Engineer: The target is a DUF1993 domain-containing protein from Penicillium: MTTPYTFHTGSVKIAHNLLQTLSHILHKASSSNHQPPTDNGASPTTQPDTTTLLNARLIHDMFPLSDQIRLATQYTEFIVARTTDRDPLTYSAPTTFAQAHEMIDAVVSAAAAADPDTVNRQADVVKMSMLGRDSMAEMRTAEYVHLALLPNLYFHVTTAYGILRKEGVKLEKWDYYAGFVADLNQARESASAKAA

The starting minibinder is: MSEFVDYIARIIEELDRELEKNNNRRVYEELAEQVEDIFEKLAEEAEDDDDDDYDFDDLMIVLEQANALADRIERRRRRG

The two are predicted to dock like this:
């Protein structure tokens, strides 16, 4: 038997998993400072320190990694707050990776604690919403989450990934799935049991 | 955009202070009207054609703060 797809599955759970991916790629970025030497031992392959990484950008007019982390956690917080009918917290840009992980852990914990039935009941609740630069309108929460909040969350996590790659952190495409591995394994196990 | 965001945040803070200080239906209705004015100001600022797309994220933050204030006011109006 499979768990039915619900608004919670497509909203809060996605955000939870994306923030776990963000945590994973930041851990890889900090761990790279302690990796063994390259094959010939002479390679100047030291990664930038975490303070340098937090200030790095893809290009001069885009936010640095510190703000990409802030906004990824903030958009996740908006998703959780909207879907659990509470006031959102506001996050500041981290100045250390330790602060970044504390922020991510807080929002991941909030997402994990969100009651699925409560989230599902909020789907049709209408509130004022900002959709892009040229539109504000009253929208159902599910519409706002899928049309604005999740796209922004994906953008900031992907941009954080891109900054880290640009700065030489060893990330592969599969690292972007890290927050989704548990659900992917569960789906694979369910499919195997059904086929048997 | 920082100045606008700070201005809106200060207004929200003042309105929240008024909400906590008062237990009066007429005050709640006045506060609700002022929150609607905040939504109008946010809509006007969001429509501004500006090269700096980063300011959009700050507008969304204050929008969510305004929504939270509106919800608190509405809960007070229904209880009174």
């Amino acid at each position: 038997m499979t768990t039915p797809y619900t608004f919670h599955t497509g909203s809060v759970k996605i955000a939870h998993n994306l923030l776990q991916t963000l945590s994973h790629i930041l851990h890889k970025a900090s761990s790279s400072n302690h990796q063994p030497p390259t094959d010939n031992g002479a390679s100047p392959t030291t990664q930038p320190d975490t303070t340098t990484l937090l200030n790095a950008r893809l290009i001069h007019d885009m936010f640095p990694l510190s703000d990409q982390i802030r906004l990824a956690t903030q958009y996740t917080e908006f998703i959780v707050a909207r879907t659990t009918d509470r006031d959102p917290l506001t996050y500041s840009a981290p100045t250390t990776f330790a602060q970044a992980h504390e922020m991510i852990d807080a929002v991941v914990s909030a997402a994990a604690a969100a009651d699925p039935d409560t989230v599902n009941r909020q789907a049709d609740v209408v509130k004022m919403s900002m959709l892009g630069r040229d539109s504000m309108a009253e929208m159902r929460t599910a519409e706002y989450v899928h049309l604005a909040l999740l796209p922004n969350l994906y953008f900031h996590v992907t941009t954080a990934y891109g900054i880290l790659r640009k700065e030489g952190v060893k990330l592969e495409k599969w690292d972007y799935y890290a927050g989704f591995v548990a659900d992917l394994n569960q789906a694979r196990e369910s499919a195997s049991a059904k086929a048997a | 955009m920082s100045e606008f965001v700070d201005y809106i945040a200060r207004i929200i803070e003042e309105l929240d202070r008024e909400l906590e200080k008062n237990n009066n239906r007429r005050v709640y209705e006045e506060l609700a009207e002022q929150v609607e004015d905040i939504f109008e100001k946010l809509a006007e600022e969001a429509e501004d054609d500006d090269d700096d797309d980063y300011d959009f994220d700050d507008l969304m933050i204050v929008l969510e703060q305004a929504n939270a204030l509106a919800d608190r006011i509405e809960r007070r109006r229904r209880r009174g």

Analyst: Every structure and outcome here is a model prediction, not an experimental result.

Engineer: How do F39Y and R72P alter the way the binder recognises the target?

Analyst: Predicted recognition worsens, and no reliable pose emerges. The binder's Phe39 originally rests against target Met128 and Met136, while its Arg72 pairs with target Asp87. Proline removes that charge and may distort helix 3, but tyrosine's added hydroxyl could also contribute.

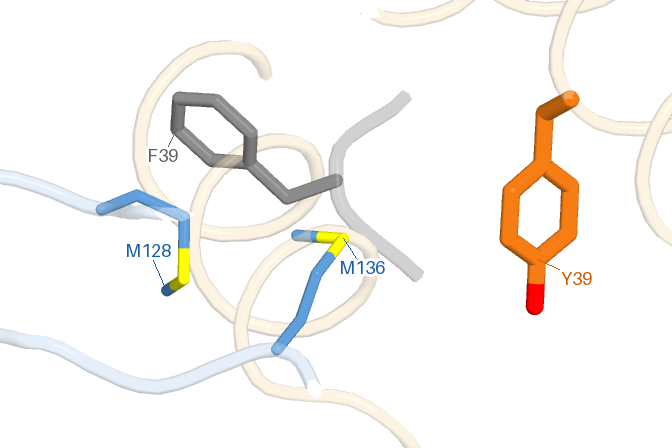
F39Y overlaid on the earlier pose near target Met128 and Met136, with the old side chain gray, the new orange and target residues blue. Dashes in these pictures mark polar contacts in a single prediction; the description keeps to bonds found in a majority of the models.

Engineer: Would the binder bind better or worse after N67Q?

Analyst: Better, by prediction, making this the running best. Glutamine keeps asparagine's hydrogen bond to the backbone of target Met128 and also lies against Lys127. Its extra length probably suits the gap between helix 3 and that strand.

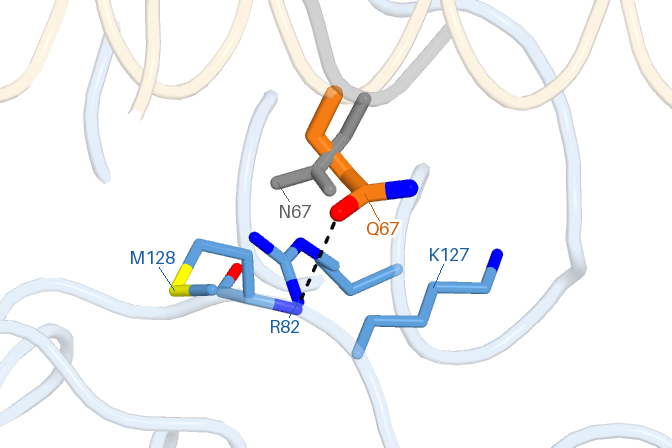
N67Q near target Lys127 and Met128.

Engineer: Would you expect I61L with A68T to help engagement?

Analyst: No, they should greatly hinder it, leaving no dependable pose. Binder Ile61 normally sits against target Gln74 and Phe78, and binder Ala68 against Asp87. Different branching at 61 or extra bulk at 68 could spoil the fit.

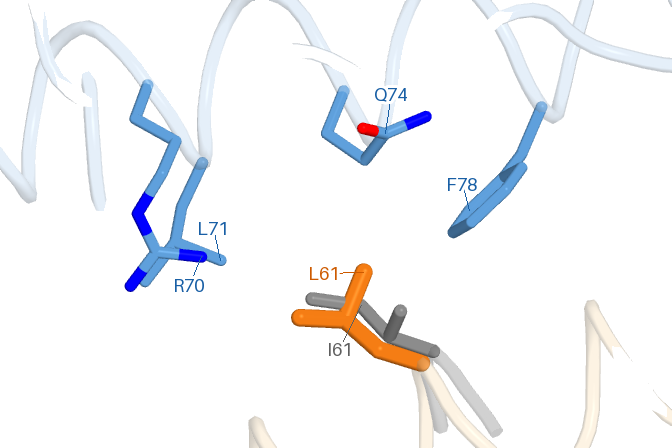
I61L near target Gln74 and Phe78.

Engineer: How would binding shift with E47L and E64D?

Analyst: It would likely weaken sharply, and the pose becomes uncertain. Binder Glu47 only grazes the target, but Glu64 forms a salt bridge with target Arg82, hydrogen-bonds to Tyr144 and leans on Phe78. Aspartate may be too short for that, though this candidate doesn't isolate it.

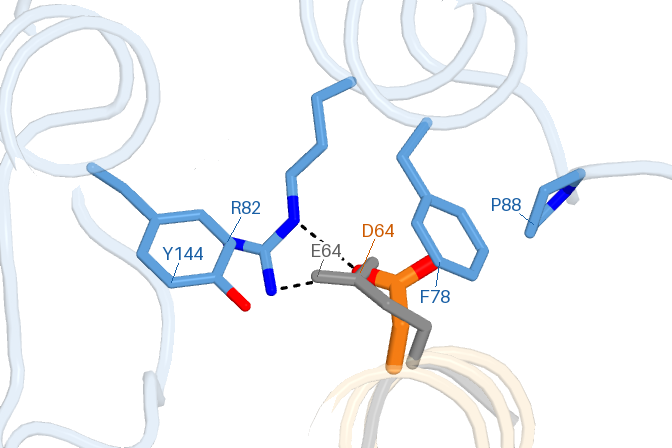
E64D near target Phe78, Arg82 and Tyr144.

Engineer: What is the expected outcome of A46W with D57F?

Analyst: Binding is likely much impaired, with no trustworthy pose. Binder Asp57 hydrogen-bonds to target Tyr75 and His156, which phenylalanine's ring cannot do. Tryptophan at the end of helix 2 might also crowd the target's Arg133 loop, which alanine merely brushes.

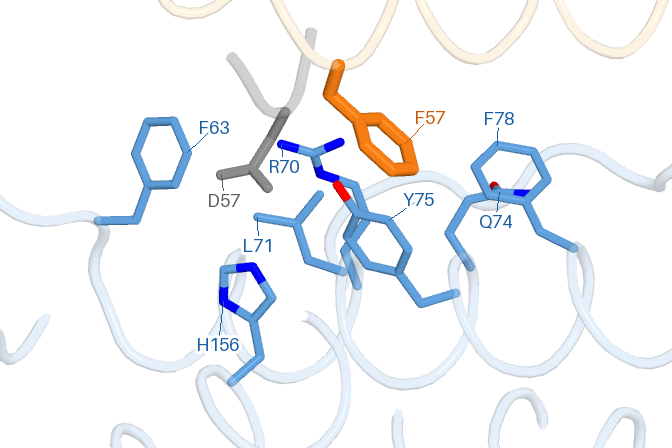
D57F near target Leu71, Tyr75 and His156.

Engineer: Is it true that F39L and L63H would leave binding unaffected?

Analyst: No, predicted binding drops. Leu39 loses target Met128 and hardly reaches Met136. His63 keeps leucine's neighbours, but its polar ring may suit the methionines poorly. Binder Gln67 also loses its hold on the target strand.

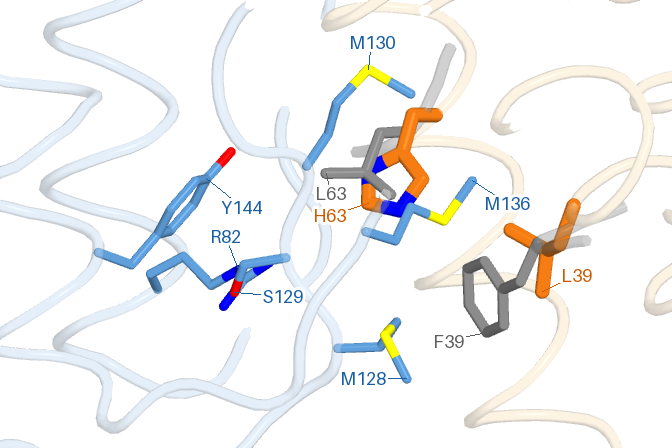
L63H and F39L near target Met128, Met130 and Met136.

Engineer: How does D50Q alter recognition?

Analyst: Predicted recognition is essentially unchanged, so the running best stays. This binder loop position loses a backbone hydrogen bond to target Arg133, which appears dispensable.

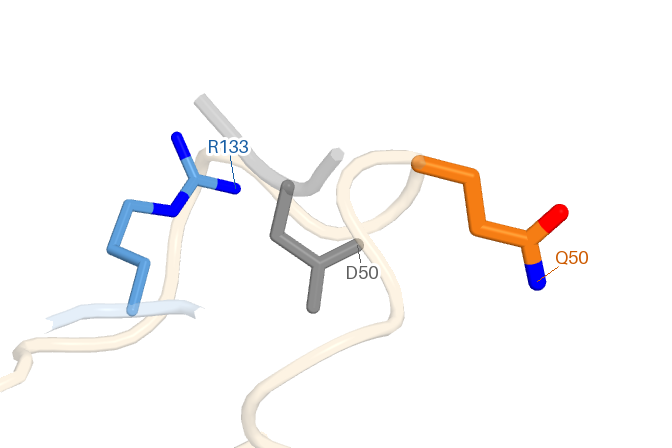
D50Q near target Arg133.

Engineer: Would binding be better or worse after D53N and Q67N?

Analyst: Worse, the prediction suggests. Binder residue 53 gives up only a faint contact with target Phe63. Asn67 keeps the backbone hydrogen bond to target Met128 but loses Lys127, consistent with the earlier preference for glutamine, although the charge lost at 53 could matter too.

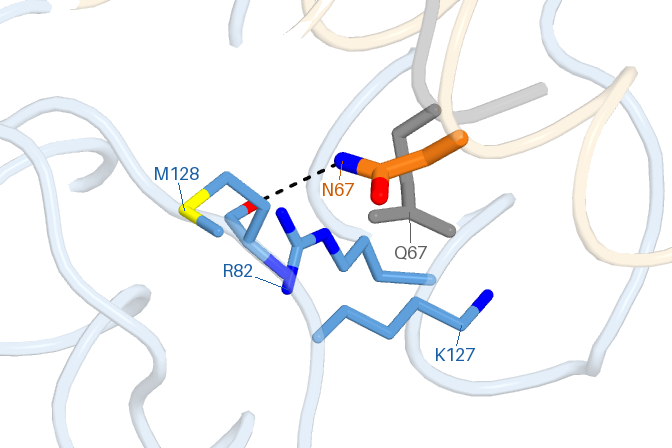
Q67N near target Lys127 and Met128.

Engineer: Would you expect F56Y with A68G to help?

Analyst: No, they should hinder engagement. Tyr56 retains target Met130 and Gly132 and even adds a hydrogen bond to the latter's backbone. Gly68, however, nearly loses target Asp87 and may loosen helix 3. Either mutation could be responsible.

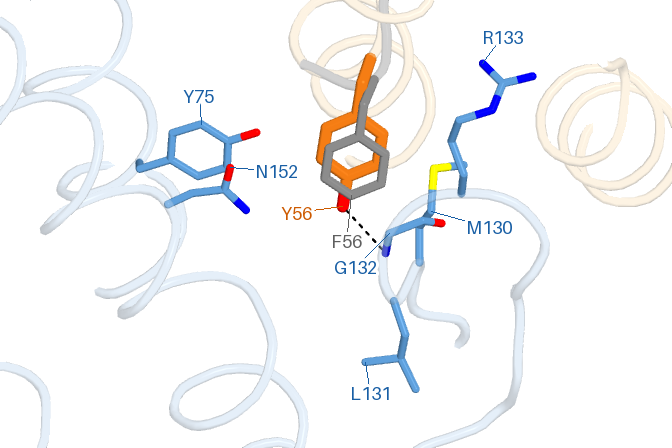
F56Y near target Met130 and Gly132.

Engineer: How would binding shift with E64Q?

Analyst: It would likely weaken greatly, and no convincing pose remains. Glutamine matches glutamate's length and can still hydrogen-bond, but cannot form a salt bridge with target Arg82. This lone mutation suggests the negative charge is crucial.

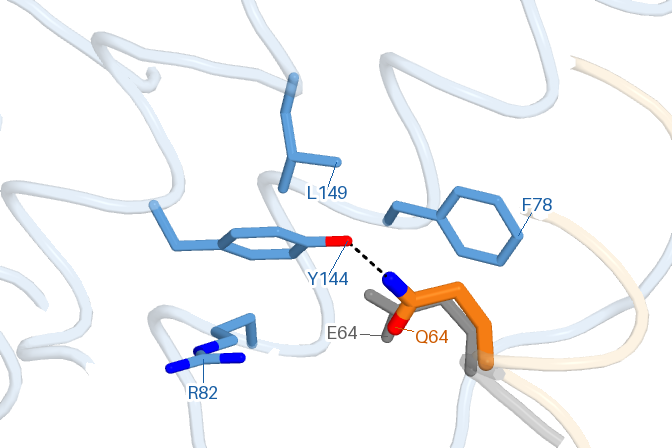
E64Q near target Arg82 and Tyr144.

Engineer: What is the expected outcome of L59F with I61T?

Analyst: Likely impaired binding relative to the running best. Phe59 meets target Met130 just as leucine does, while Thr61 keeps Phe78 but loses Gln74. The smaller, more polar threonine may cover that helix poorly, though phenylalanine's bulk could share the blame.

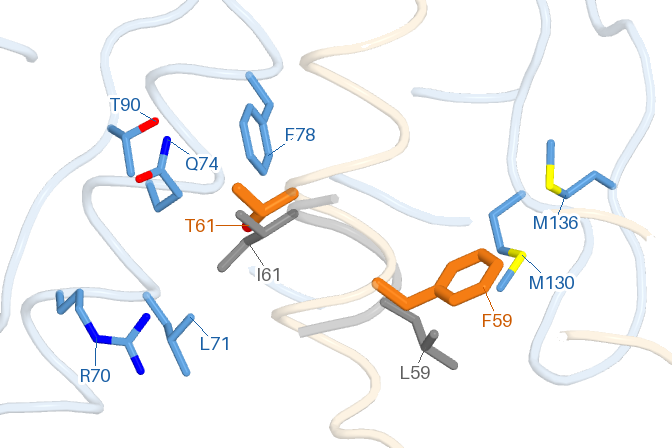
I61T and L59F near target Gln74, Phe78 and Met130.

Engineer: Would A68H leave binding unaffected?

Analyst: No, predicted binding drops steeply, with no reliable pose. Alanine's methyl group sits against target Asp87, and there is probably too little room beside that loop for a ring.

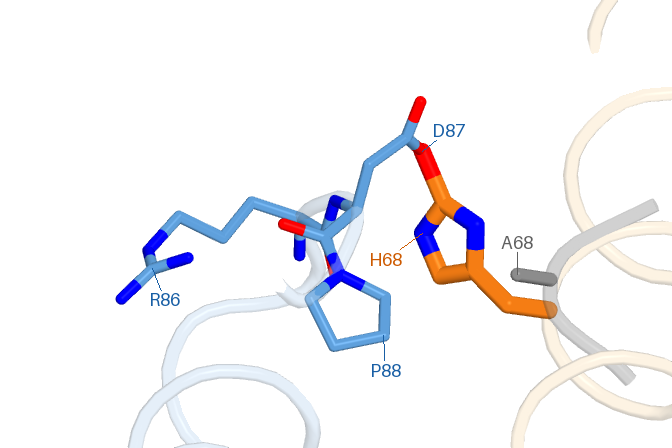
A68H near target Asp87 and Pro88.

Engineer: How do A43E and L63W alter recognition?

Analyst: It worsens in the prediction. Glu43 still touches target Met136, and Trp63 adds Met128 to leucine's contacts. But binder Phe39 and Leu42 come away from the methionines, so tryptophan may be wedging helix 2 off the target. The new charge could also play a part.

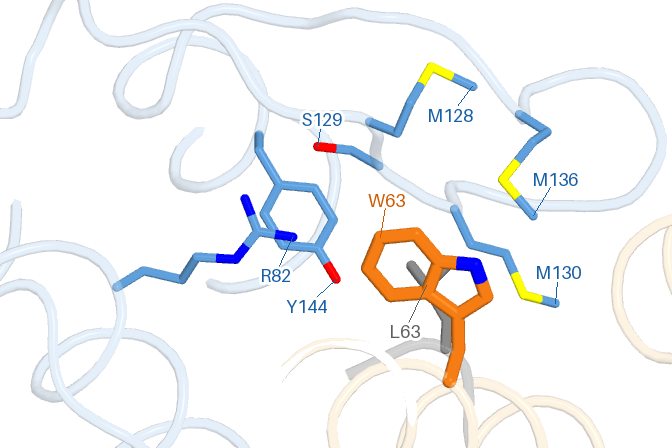
L63W near target Met128, Met130 and Met136.

Engineer: Would binding be better or worse after Y54S?

Analyst: Neither, it should be similar, and the mutation isn't kept. Serine still touches target Phe63, so the aromatic ring seems unnecessary this early in helix 3.

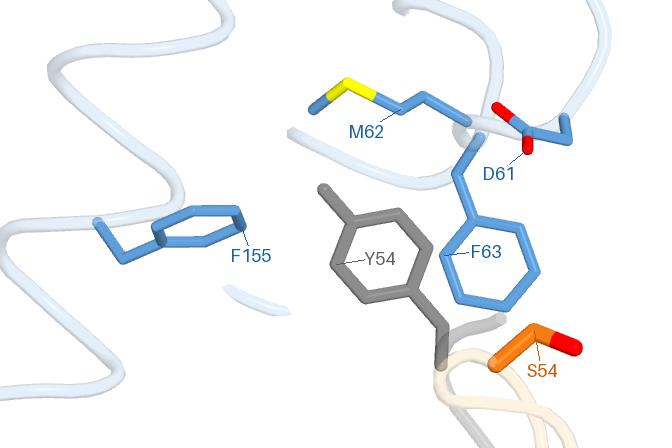
Y54S near target Phe63.

Engineer: Would you expect A43K with F56L to help?

Analyst: Yes, they should, and both join the running best. Lys43 keeps alanine's contact with target Met136, while Leu56 keeps Gly132 but loses Met130. Binder Ala46 now meets target Arg133, and Leu63 regains Met128. A smaller residue at 56 may let the helices settle closer, but neither mutation can be credited alone.

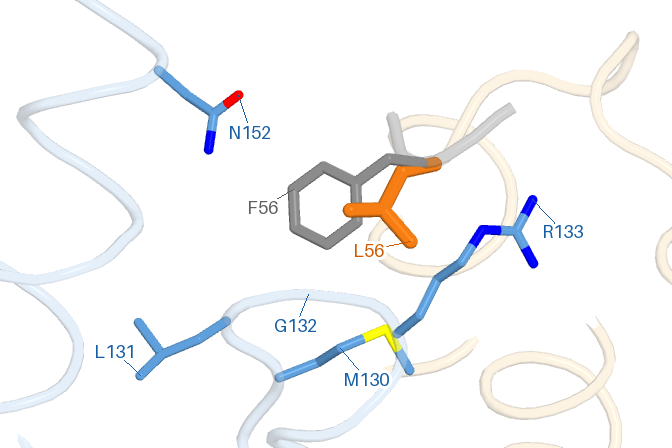
F56L near target Met130 and Gly132.

Engineer: How would binding shift with D58E and A70R?

Analyst: It would probably strengthen, so both are carried forward. Neither original residue holds a steady contact. Now binder Glu58 forms a salt bridge with target Arg70, and the binder's own Arg70 forms another with target Glu138. Binder Asp53 also pairs with target Arg133. The longer side chains plausibly reach opposite charges at the rim, though their separate contributions are unknown.

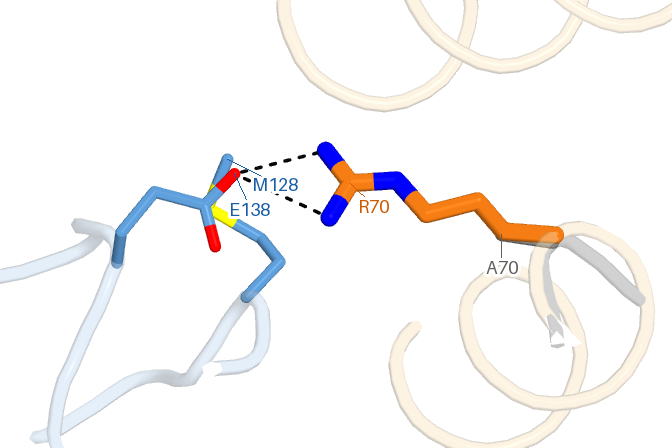
A70R near target Met128 and Glu138.

Engineer: What is the expected outcome of E47V with D51V?

Analyst: Binding is likely comparable, and the running best stands. Binder residue 47 remains peripheral, and Val51 keeps the hydrogen bond to target Arg133, which uses the backbone. Binder Ala46 and Asp53 lose polar links to that arginine with little apparent cost.

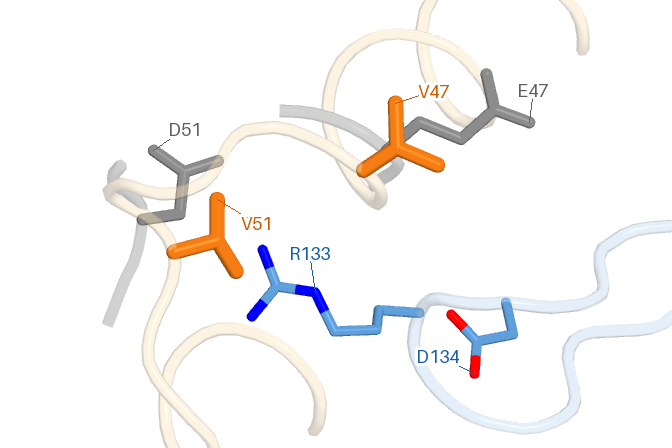
E47V and D51V near target Arg133 and Asp134.

Engineer: Which design comes out best overall?

Analyst: The one carrying A43K, F56L, D58E, N67Q and A70R, which is predicted to bind far better than the start and has a confidently modelled interface.

Its sequence is: MSEFVDYIARIIEELDRELEKNNNRRVYEELAEQVEDIFEKLKEEAEDDDDDDYDLDELMIVLEQAQALRDRIERRRRRG

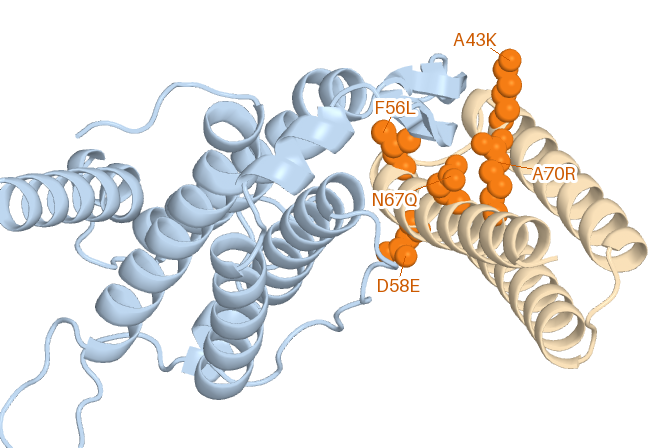
The final complex, with the target pale blue, the binder pale orange and side chains that differ from the start as orange spheres.

Engineer: What does this target want from a binder?

Analyst: The predictions favor a helix laid between the target's helical face and its methionine-rich strands. Binder Leu56, Leu59, Met60 and Leu63 gather around target Met130, Ile61 covers target Phe78, and Phe39 and Leu42 reach Met136 from helix 2.

Within that nonpolar surface, the clearest preferences are glutamate at 64 for target Arg82, glutamine at 67 for the strand backbone, and a small alanine at 68. Binder Asp57 supplies a hydrogen bond to target Tyr75. At the rim, long charged residues at 58 and 70 are favored together, while 47, 50, 51 and 54 tolerate the changes tried.

The predictions argue most strongly against neutralising Glu64 or putting bulk at 68. Rings at 57 or 63, replacements for Phe39 or Ile61, and proline in helix 3 also look risky, though that evidence comes only from paired mutations.